# Mutating a minibinder against a lipocalin-like domain-containing protein from Niabella

Target sequence: MKTISRLFFAAAIVASIGFASCQRTKDALGLDTMYNSLSTGRWVAWTTTTSPGATMDNLPAGGYVSFNKNGTAWAYDGSGQQIGVQHNYSIIDTKTMVFDNVTYKIQENFAGSFKTLTLVNASAGVTTTQAFSR

Starting binder: QSPEEEFLQADRSMQNFHRSLLQEMAANAGAPEEKRRRLRERLEKSMRDYKEWRRKAMAELAAQ

This is the structural model for those sequences.
């Protein structure tokens, strides 16, 4: 019976350590603070630029974007009506963000809050910039 | 990342951009004719540029 107890105990310890390490790594890197900064308040400008291509303003007059802590985001018009489709995002590290299934480099150096968020992807001869401000 | 993954990232960016542009055109269906015409011209040009980029990028992948 000692051999079975030791195997069960060792497996439980390894699993617990791994799970706690993954959770602590996210908190320890300060990514929760970046999520909190994005999700506080309204982002009143959002443009997308492609090269080759053009610049598009994604918001109507008075519109805004809200990022939610759960990794979703929505645009709203000036009456507060939700518009368009749900957007998804995840912060991978302090300089990397996935937004709508594209991996971007964050141009700002995070220091407790964002006033602007500038996301750049350069892939296969296309440069795409997502620019948010508040 | 691999050339195929880079292509898919760029292609997804272009698809996301065109989806948003189509939404803008729909939101402006009641706008003055001049604004609607400029939006159509911008969409048409953007689609031509996208198709040309995609054709070239696919040819480059096939040559790998």
């Amino acid at each position: 019976m000692k051999t079975i107890s030791r195997l069960f105990f060792a497996a439980a310890i390894v699993a617990s350590i791994g799970f706690a390490s993954c959770q602590r790594t996210k908190d320890a890197l300060g990514l929760d603070t970046m999520y909190n900064s994005l999700s506080t308040g309204r982002w009143v400008a959002w443009t997308t630029t492609t090269s080759p291509g053009a610049t598009m303003d994604n918001l109507p007059a008075g519109g805004y974007v809200s990022f939610n802590k759960n990794g979703t985001a929505w645009a709203y018009d000036g009456s507060g009506q939700q518009i368009g489709v749900q957007h998804n995002y995840s912060i991978i590290d302090t300089k990397t963000m996935v937004f709508d299934n594209v991996t971007y480099k964050i141009q700002e150096n995070f220091a407790g809050s964002f006033k602007t968020l500038t996301l750049v992807n350069a892939s296969a001869g296309v440069t795409t910039t997502q620019a948010f401000s508040r | 990342q691999s050339p195929e993954e880079e292509f898919l990232q760029a292609d997804r960016s272009m698809q996301n951009f065109h989806r948003s542009l189509l939404q803008e055109m729909a939101a402006n269906a009641g706008a003055p004719e001049e604004k609607r015409r400029r939006l159509r011209e911008r969409l048409e040009k953007s689609m031509r540029d996208y198709k040309e980029w995609r054709r070239k990028a696919m040819a480059e992948l096939a040559a790998q």

All structures and outcomes here come from computation, and no binding was measured.

## Mutant 1: A10->H

A10->H ranked far worse than the starting design, which remained the incumbent. On the binder's first helix, A10 had rested against target S123 and V126. With histidine, the prediction found no reliable placement for the binder. A methyl group fits where two surfaces approach closely, and an imidazole ring probably needed more room than was available.

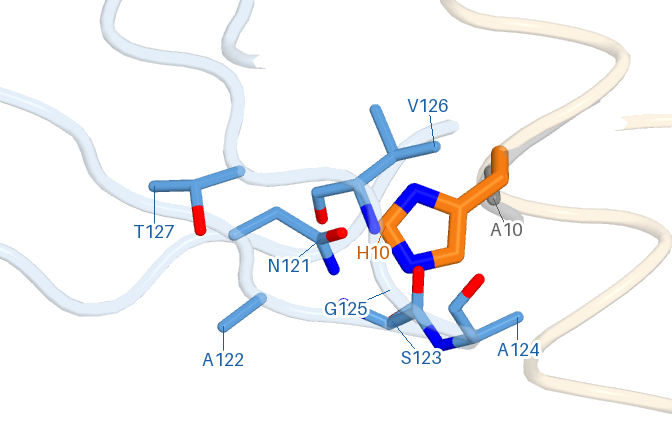
A10->H laid onto the earlier pose near target S123 and V126, with the old side chain gray, the new one orange and target residues blue. The close-ups each come from a single predicted structure, whose polar contacts are dashed; only those that persist from model to model count as bonds in the text.

## Mutant 2: F7->G

F7->G was computed to be strongly unfavorable and was dropped. Binder F7, on helix 1, had only grazed target A124, yet the mutant had no dependable pose. So small a contact does not explain the result. Glycine removes the side chain and favors helices poorly, so the damage may have been to the binder's own structure.

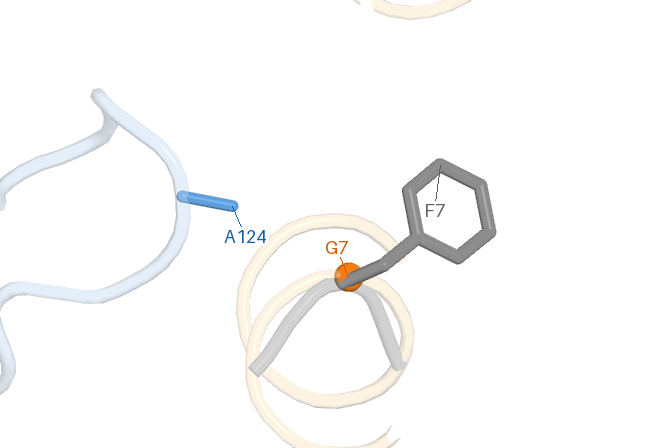
F7->G laid onto the earlier pose, beside target A124.

## Mutant 3: N16->Y

N16->Y came out far behind in the prediction, leaving the incumbent unchanged. Binder N16, midway along helix 1, had hydrogen-bonded to the backbone of target D100 in a loop. The tyrosine mutant could not be docked with any certainty. A short amide suits a nearby backbone partner, whereas tyrosine holds its hydroxyl much farther out and may have crowded the loop.

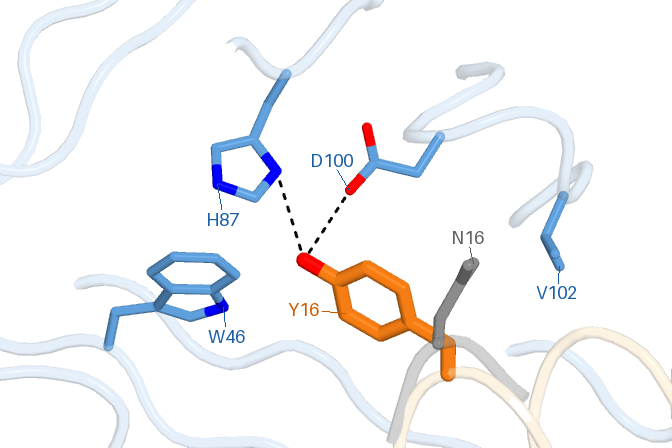
N16->Y with target W46, H87, D100 and V102.

## Mutant 4: S13->A and E24->N

Together, S13->A and E24->N ranked better, and this mutant became the incumbent. Both lie on helix 1. Binder S13 had touched target T128 and hydrogen-bonded to it; alanine gave up the bond but nestled against both V102 and T128. Binder E24 had scarcely reached target M56, while asparagine formed a hydrogen bond to the backbone of D57.

Alanine favors helices and suits the methyl groups of valine and threonine. Asparagine can donate a hydrogen bond and removes a negative charge near an aspartate. Either could have helped, but neither mutation was tested alone.

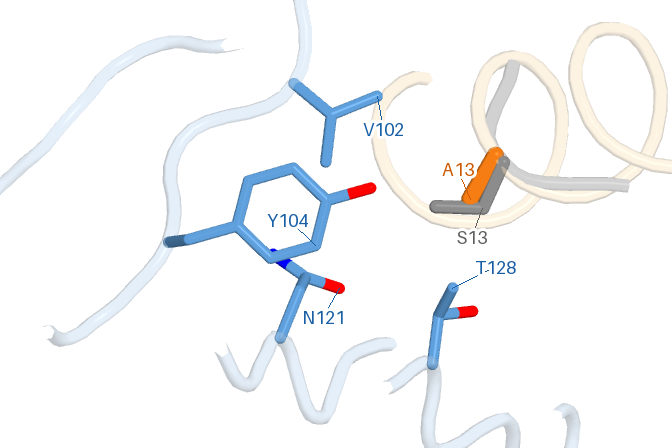
S13->A with target V102, Y104, N121 and T128.

## Mutant 5: A10->P

A10->P was predicted to destabilize the complex severely and was discarded. Proline kept alanine's contacts with target S123 and V126. Nearby, binder E6 lost its hydrogen bond to the backbone of target A124, and its own backbone bonded to S123 instead. Proline lacks the amide hydrogen that a helix needs, so it may have distorted this turn. Taken with histidine, the result suggested that position 10 needs a residue both small and comfortable in a helix.

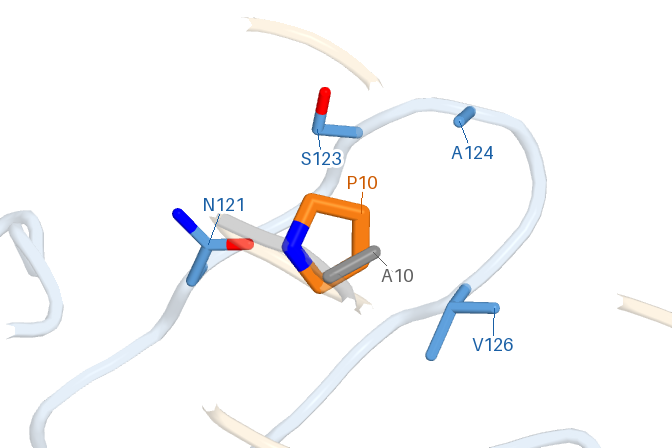
A10->P with target N121, S123, A124 and V126.

## Mutant 6: E6->Q

E6->Q ranked about level with the incumbent and was not kept. Near the start of helix 1, binder E6 had hydrogen-bonded to the backbone of target A124. Glutamine merely brushed S123 and A124, while binder Q9 gained a hydrogen bond to the backbone of target N101. Either the glutamate's bond mattered little or the new one made up for it.

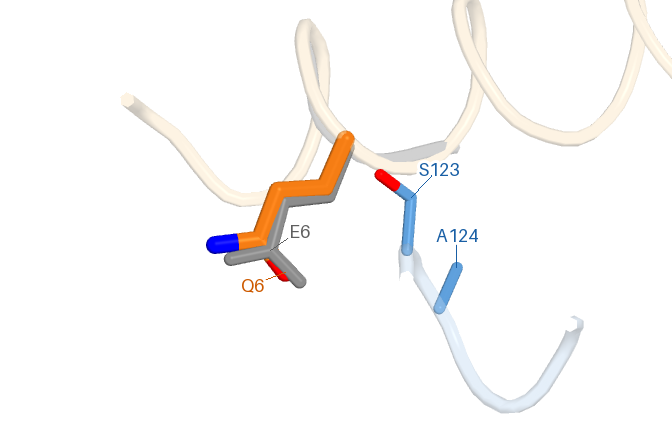
E6->Q beside target S123 and A124.

## Mutant 7: S46->F

S46->F was computed to be favorable and was carried forward into the new incumbent. Binder S46, on helix 2, had made no persistent contact with the target, and phenylalanine reached T50 and G53 only lightly. More changed around it: binder F17 regained contact with target A54, binder K45 hydrogen-bonded to the backbone of target G53, and binder D49 settled against target P52. The ring may have filled space beside this target loop and helped seat the neighboring residues.

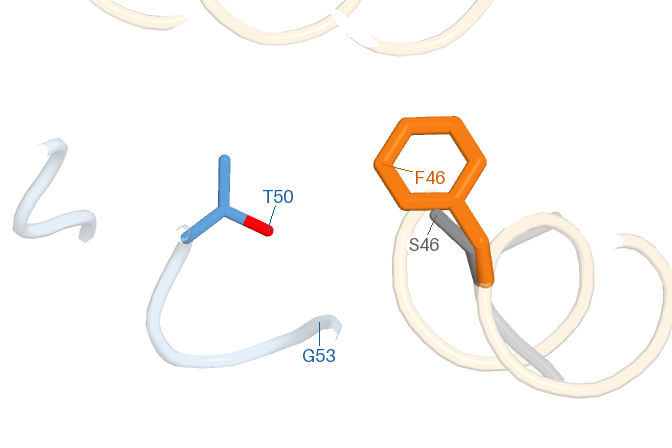
S46->F near target T50 and G53.

## Mutant 8: R12->M and D49->E

The pair R12->M and D49->E was neutral in the prediction, and neither was retained. On helix 1, methionine lay against target N101 and V102 as arginine had. On helix 2, glutamate kept aspartate's hydrogen bond to the backbone of target G53 but lost its close fit against P52 and G53. Binder R42 also lost contact with target A54, and binder K45 lost its bond to G53. These losses carried no evident net cost, although opposing effects of the mutations could not be excluded.

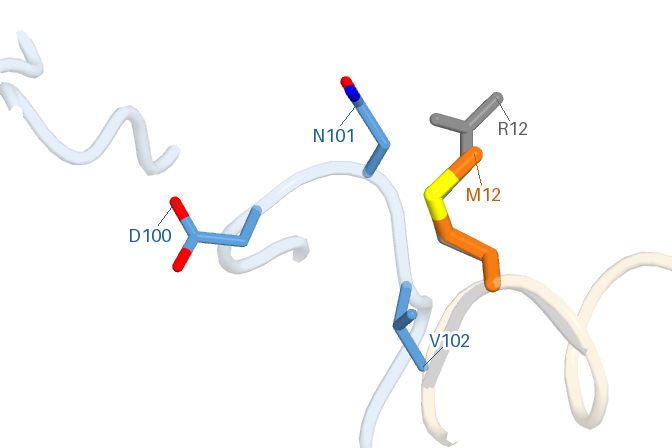
R12->M with target D100, N101 and V102.

## Mutant 9: F17->E

F17->E ranked about the same as the incumbent, which stayed in place. Binder F17, on helix 1, had covered target T48, T50, A54 and M56. Glutamate made no lasting target contact, and the binder adopted a different pose. Burying a carboxylate against this uncharged patch would be costly, which may explain the move. The tie therefore compared different arrangements and did not show that glutamate suited the original site.

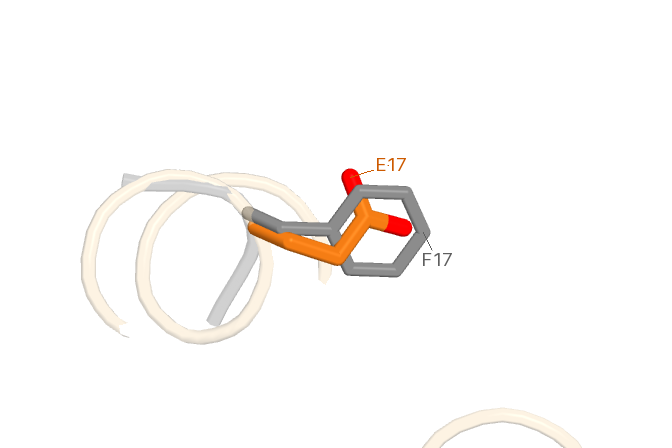
F17->E with the old binder laid onto the new pose, where no target residue is close enough to be drawn.

## Mutant 10: R19->I

R19->I fell far behind in the prediction and was set aside. Binder R19, on helix 1, had formed a salt bridge with target D100. In the mutant the binder sat differently, with isoleucine against target V126. A short hydrocarbon side chain cannot replace arginine's reach or charge, and the shift suggested that the salt bridge had helped orient the helix.

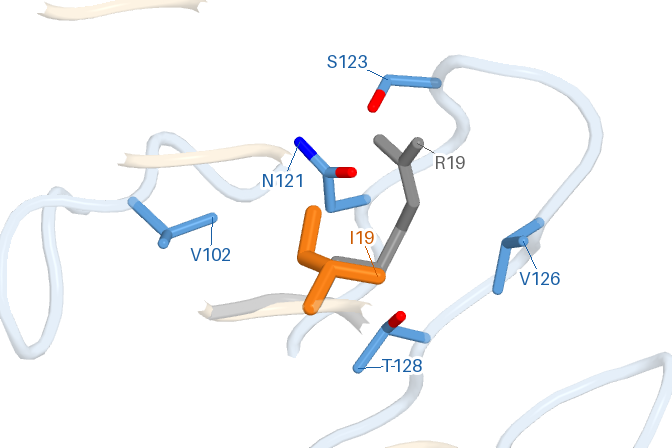
R19->I with the old binder laid onto the new pose, near target V102, S123, V126 and T128.

## Mutant 11: F17->W

F17->W ranked worse and was not adopted. Tryptophan preserved phenylalanine's contacts with target T48, T50, A54 and M56 and added a hydrogen bond to the T48 backbone. However, binder M14 parted from target T50, binder R42 from A54, and binder D49 from P52. The larger ring probably propped its neighbors away from the target, outweighing the added bond.

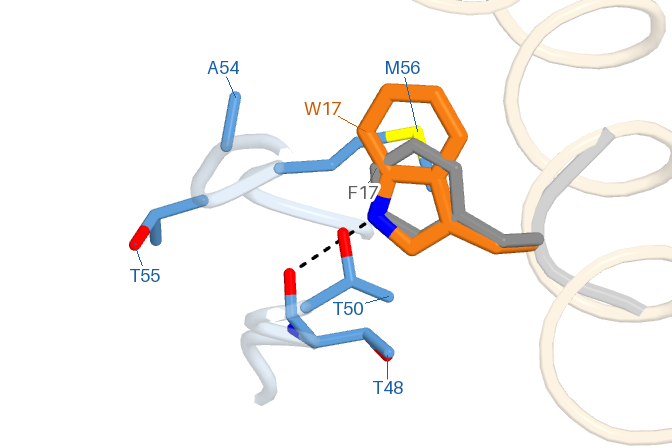
F17->W with target T48, T50, A54, T55 and M56.

## Mutant 12: F17->Q

F17->Q came out ahead in the prediction and became the incumbent. Glutamine still lay against target T48, T50 and M56, and it hydrogen-bonded to the backbones of T48 and A54. Binder F46 now pressed against target G53 and A54. Binder N24 exchanged its bond to target D57 for contact with M56, while binder A13 lost contact with target V102 and binder S20 with M56.

The patch apparently offered backbone partners that phenylalanine could not use. Glutamine's neutral amide can both donate and accept hydrogen bonds, without glutamate's charge or tryptophan's bulk.

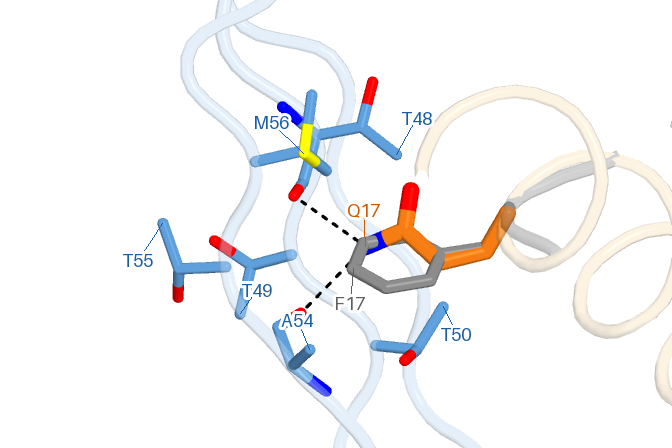
F17->Q with target T48, T50, A54, T55 and M56.

## Mutant 13: R12->Y

R12->Y left the ranking essentially unchanged and was not kept. Binder R12 had leaned on target N101 and V102, whereas tyrosine contacted only N101. Binder Q9 picked up contact with V102 and a hydrogen bond to the N101 backbone, possibly compensating for the loss.

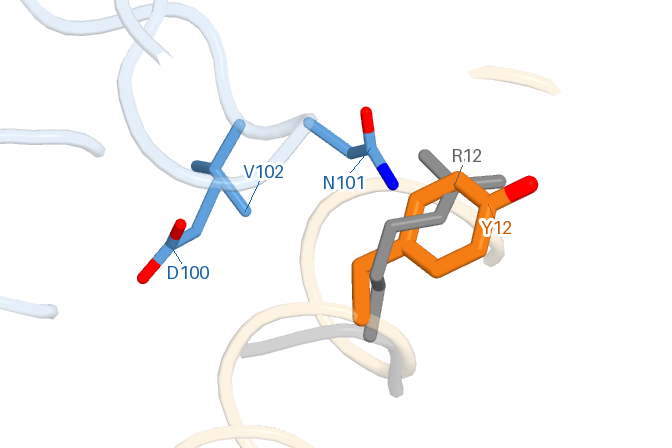
R12->Y with target D100, N101 and V102.

## Mutant 14: F7->L and R19->Y

Combining F7->L and R19->Y was computed to be highly unfavorable, so the incumbent stood. No trustworthy pose emerged. Leucine replaced the binder ring that had skimmed target A124, and tyrosine removed the charge that had paired with target D100. The lost salt bridge was a plausible cause, in line with R19->I. However, F7->G had also ranked far worse, so the penalty could not be assigned to either mutation.

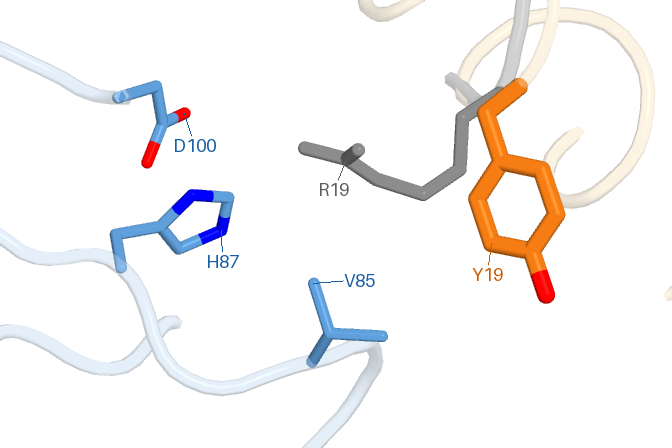
R19->Y laid onto the earlier pose, near target V85, H87 and D100.

## Mutant 15: R12->L

R12->L made no appreciable difference in the prediction, and arginine was retained. Leucine reproduced its contacts with target N101 and V102. A hydrocarbon side chain could evidently supply this packing, which suggested that the positive charge at binder position 12 contributed little.

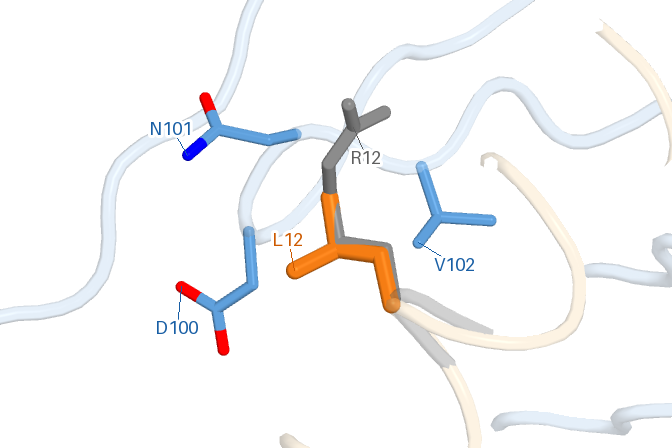
R12->L with target D100, N101 and V102.

## Mutant 16: R12->N

R12->N also ranked on a par with the incumbent and was not carried forward. Asparagine traded arginine's packing against target N101 and V102 for a hydrogen bond to the N101 backbone, while binder Q9 gained contact with V102. Position 12 thus appeared to tolerate quite different ways of meeting this part of the target.

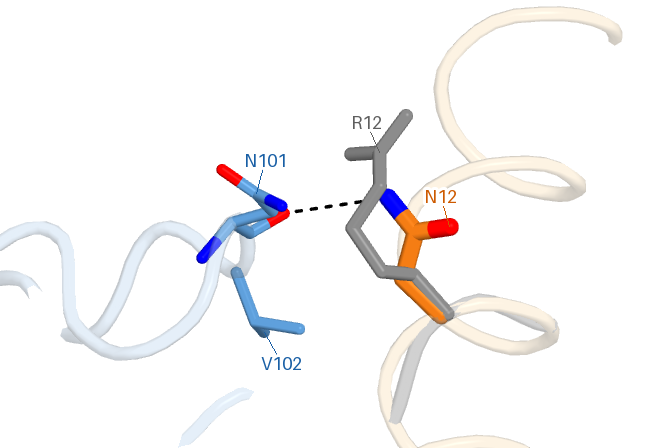
R12->N with the old binder laid onto the new pose, beside target N101 and V102.

## The final design

The best design overall was mutant 12, carrying S13->A, F17->Q, E24->N and S46->F. It ranked far better than the starting design, and its interface was predicted with confidence.

Final binder: QSPEEEFLQADRAMQNQHRSLLQNMAANAGAPEEKRRRLRERLEKFMRDYKEWRRKAMAELAAQ

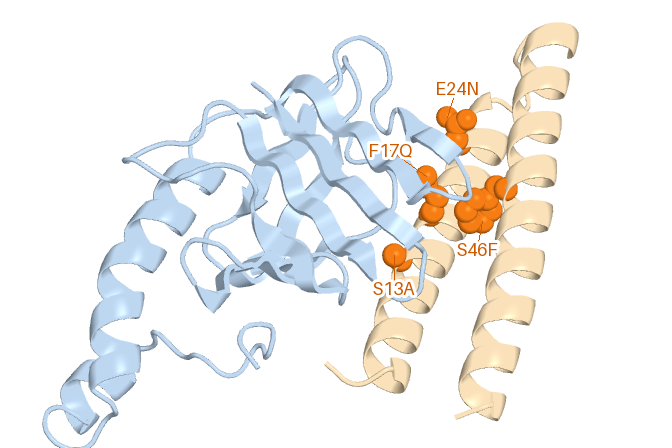
The final complex, with the target pale blue, the binder pale orange and the side chains that differ from the start as orange spheres.

## What the predictions favored against this target

Helix 1 carried much of the modelled interface. The predictions favored a small, helix-compatible residue at binder position 10, against target S123 and V126, and a slim, neutral amide at position 17, bonding to the backbones of target T48 and A54. At target D100, they favored keeping binder N16 for the backbone hydrogen bond and binder R19 for the salt bridge. Binder A13 and N24 were favorable as a pair, ending against target T128 and M56, respectively. Binder Q9, M14 and L21 also made contacts but were never mutated.

On helix 2, the predictions favored phenylalanine over serine at position 46, beside target G53 and A54. Binder R42, K45 and D49 lined the same stretch of the target, and binder W53 met target A124 and V126. Position 12 was permissive, and position 6 tolerated glutamine.

The changes to avoid, by these predictions, were histidine or proline at binder position 10, tyrosine at 16, tryptophan at 17, loss of the arginine at 19, and glycine at 7, despite that position's slight contact. Glutamate at 17 changed the pose for no gain. Overall, the predictions favored side chains that fit closely and met the target's exposed backbone without displacing their neighbors.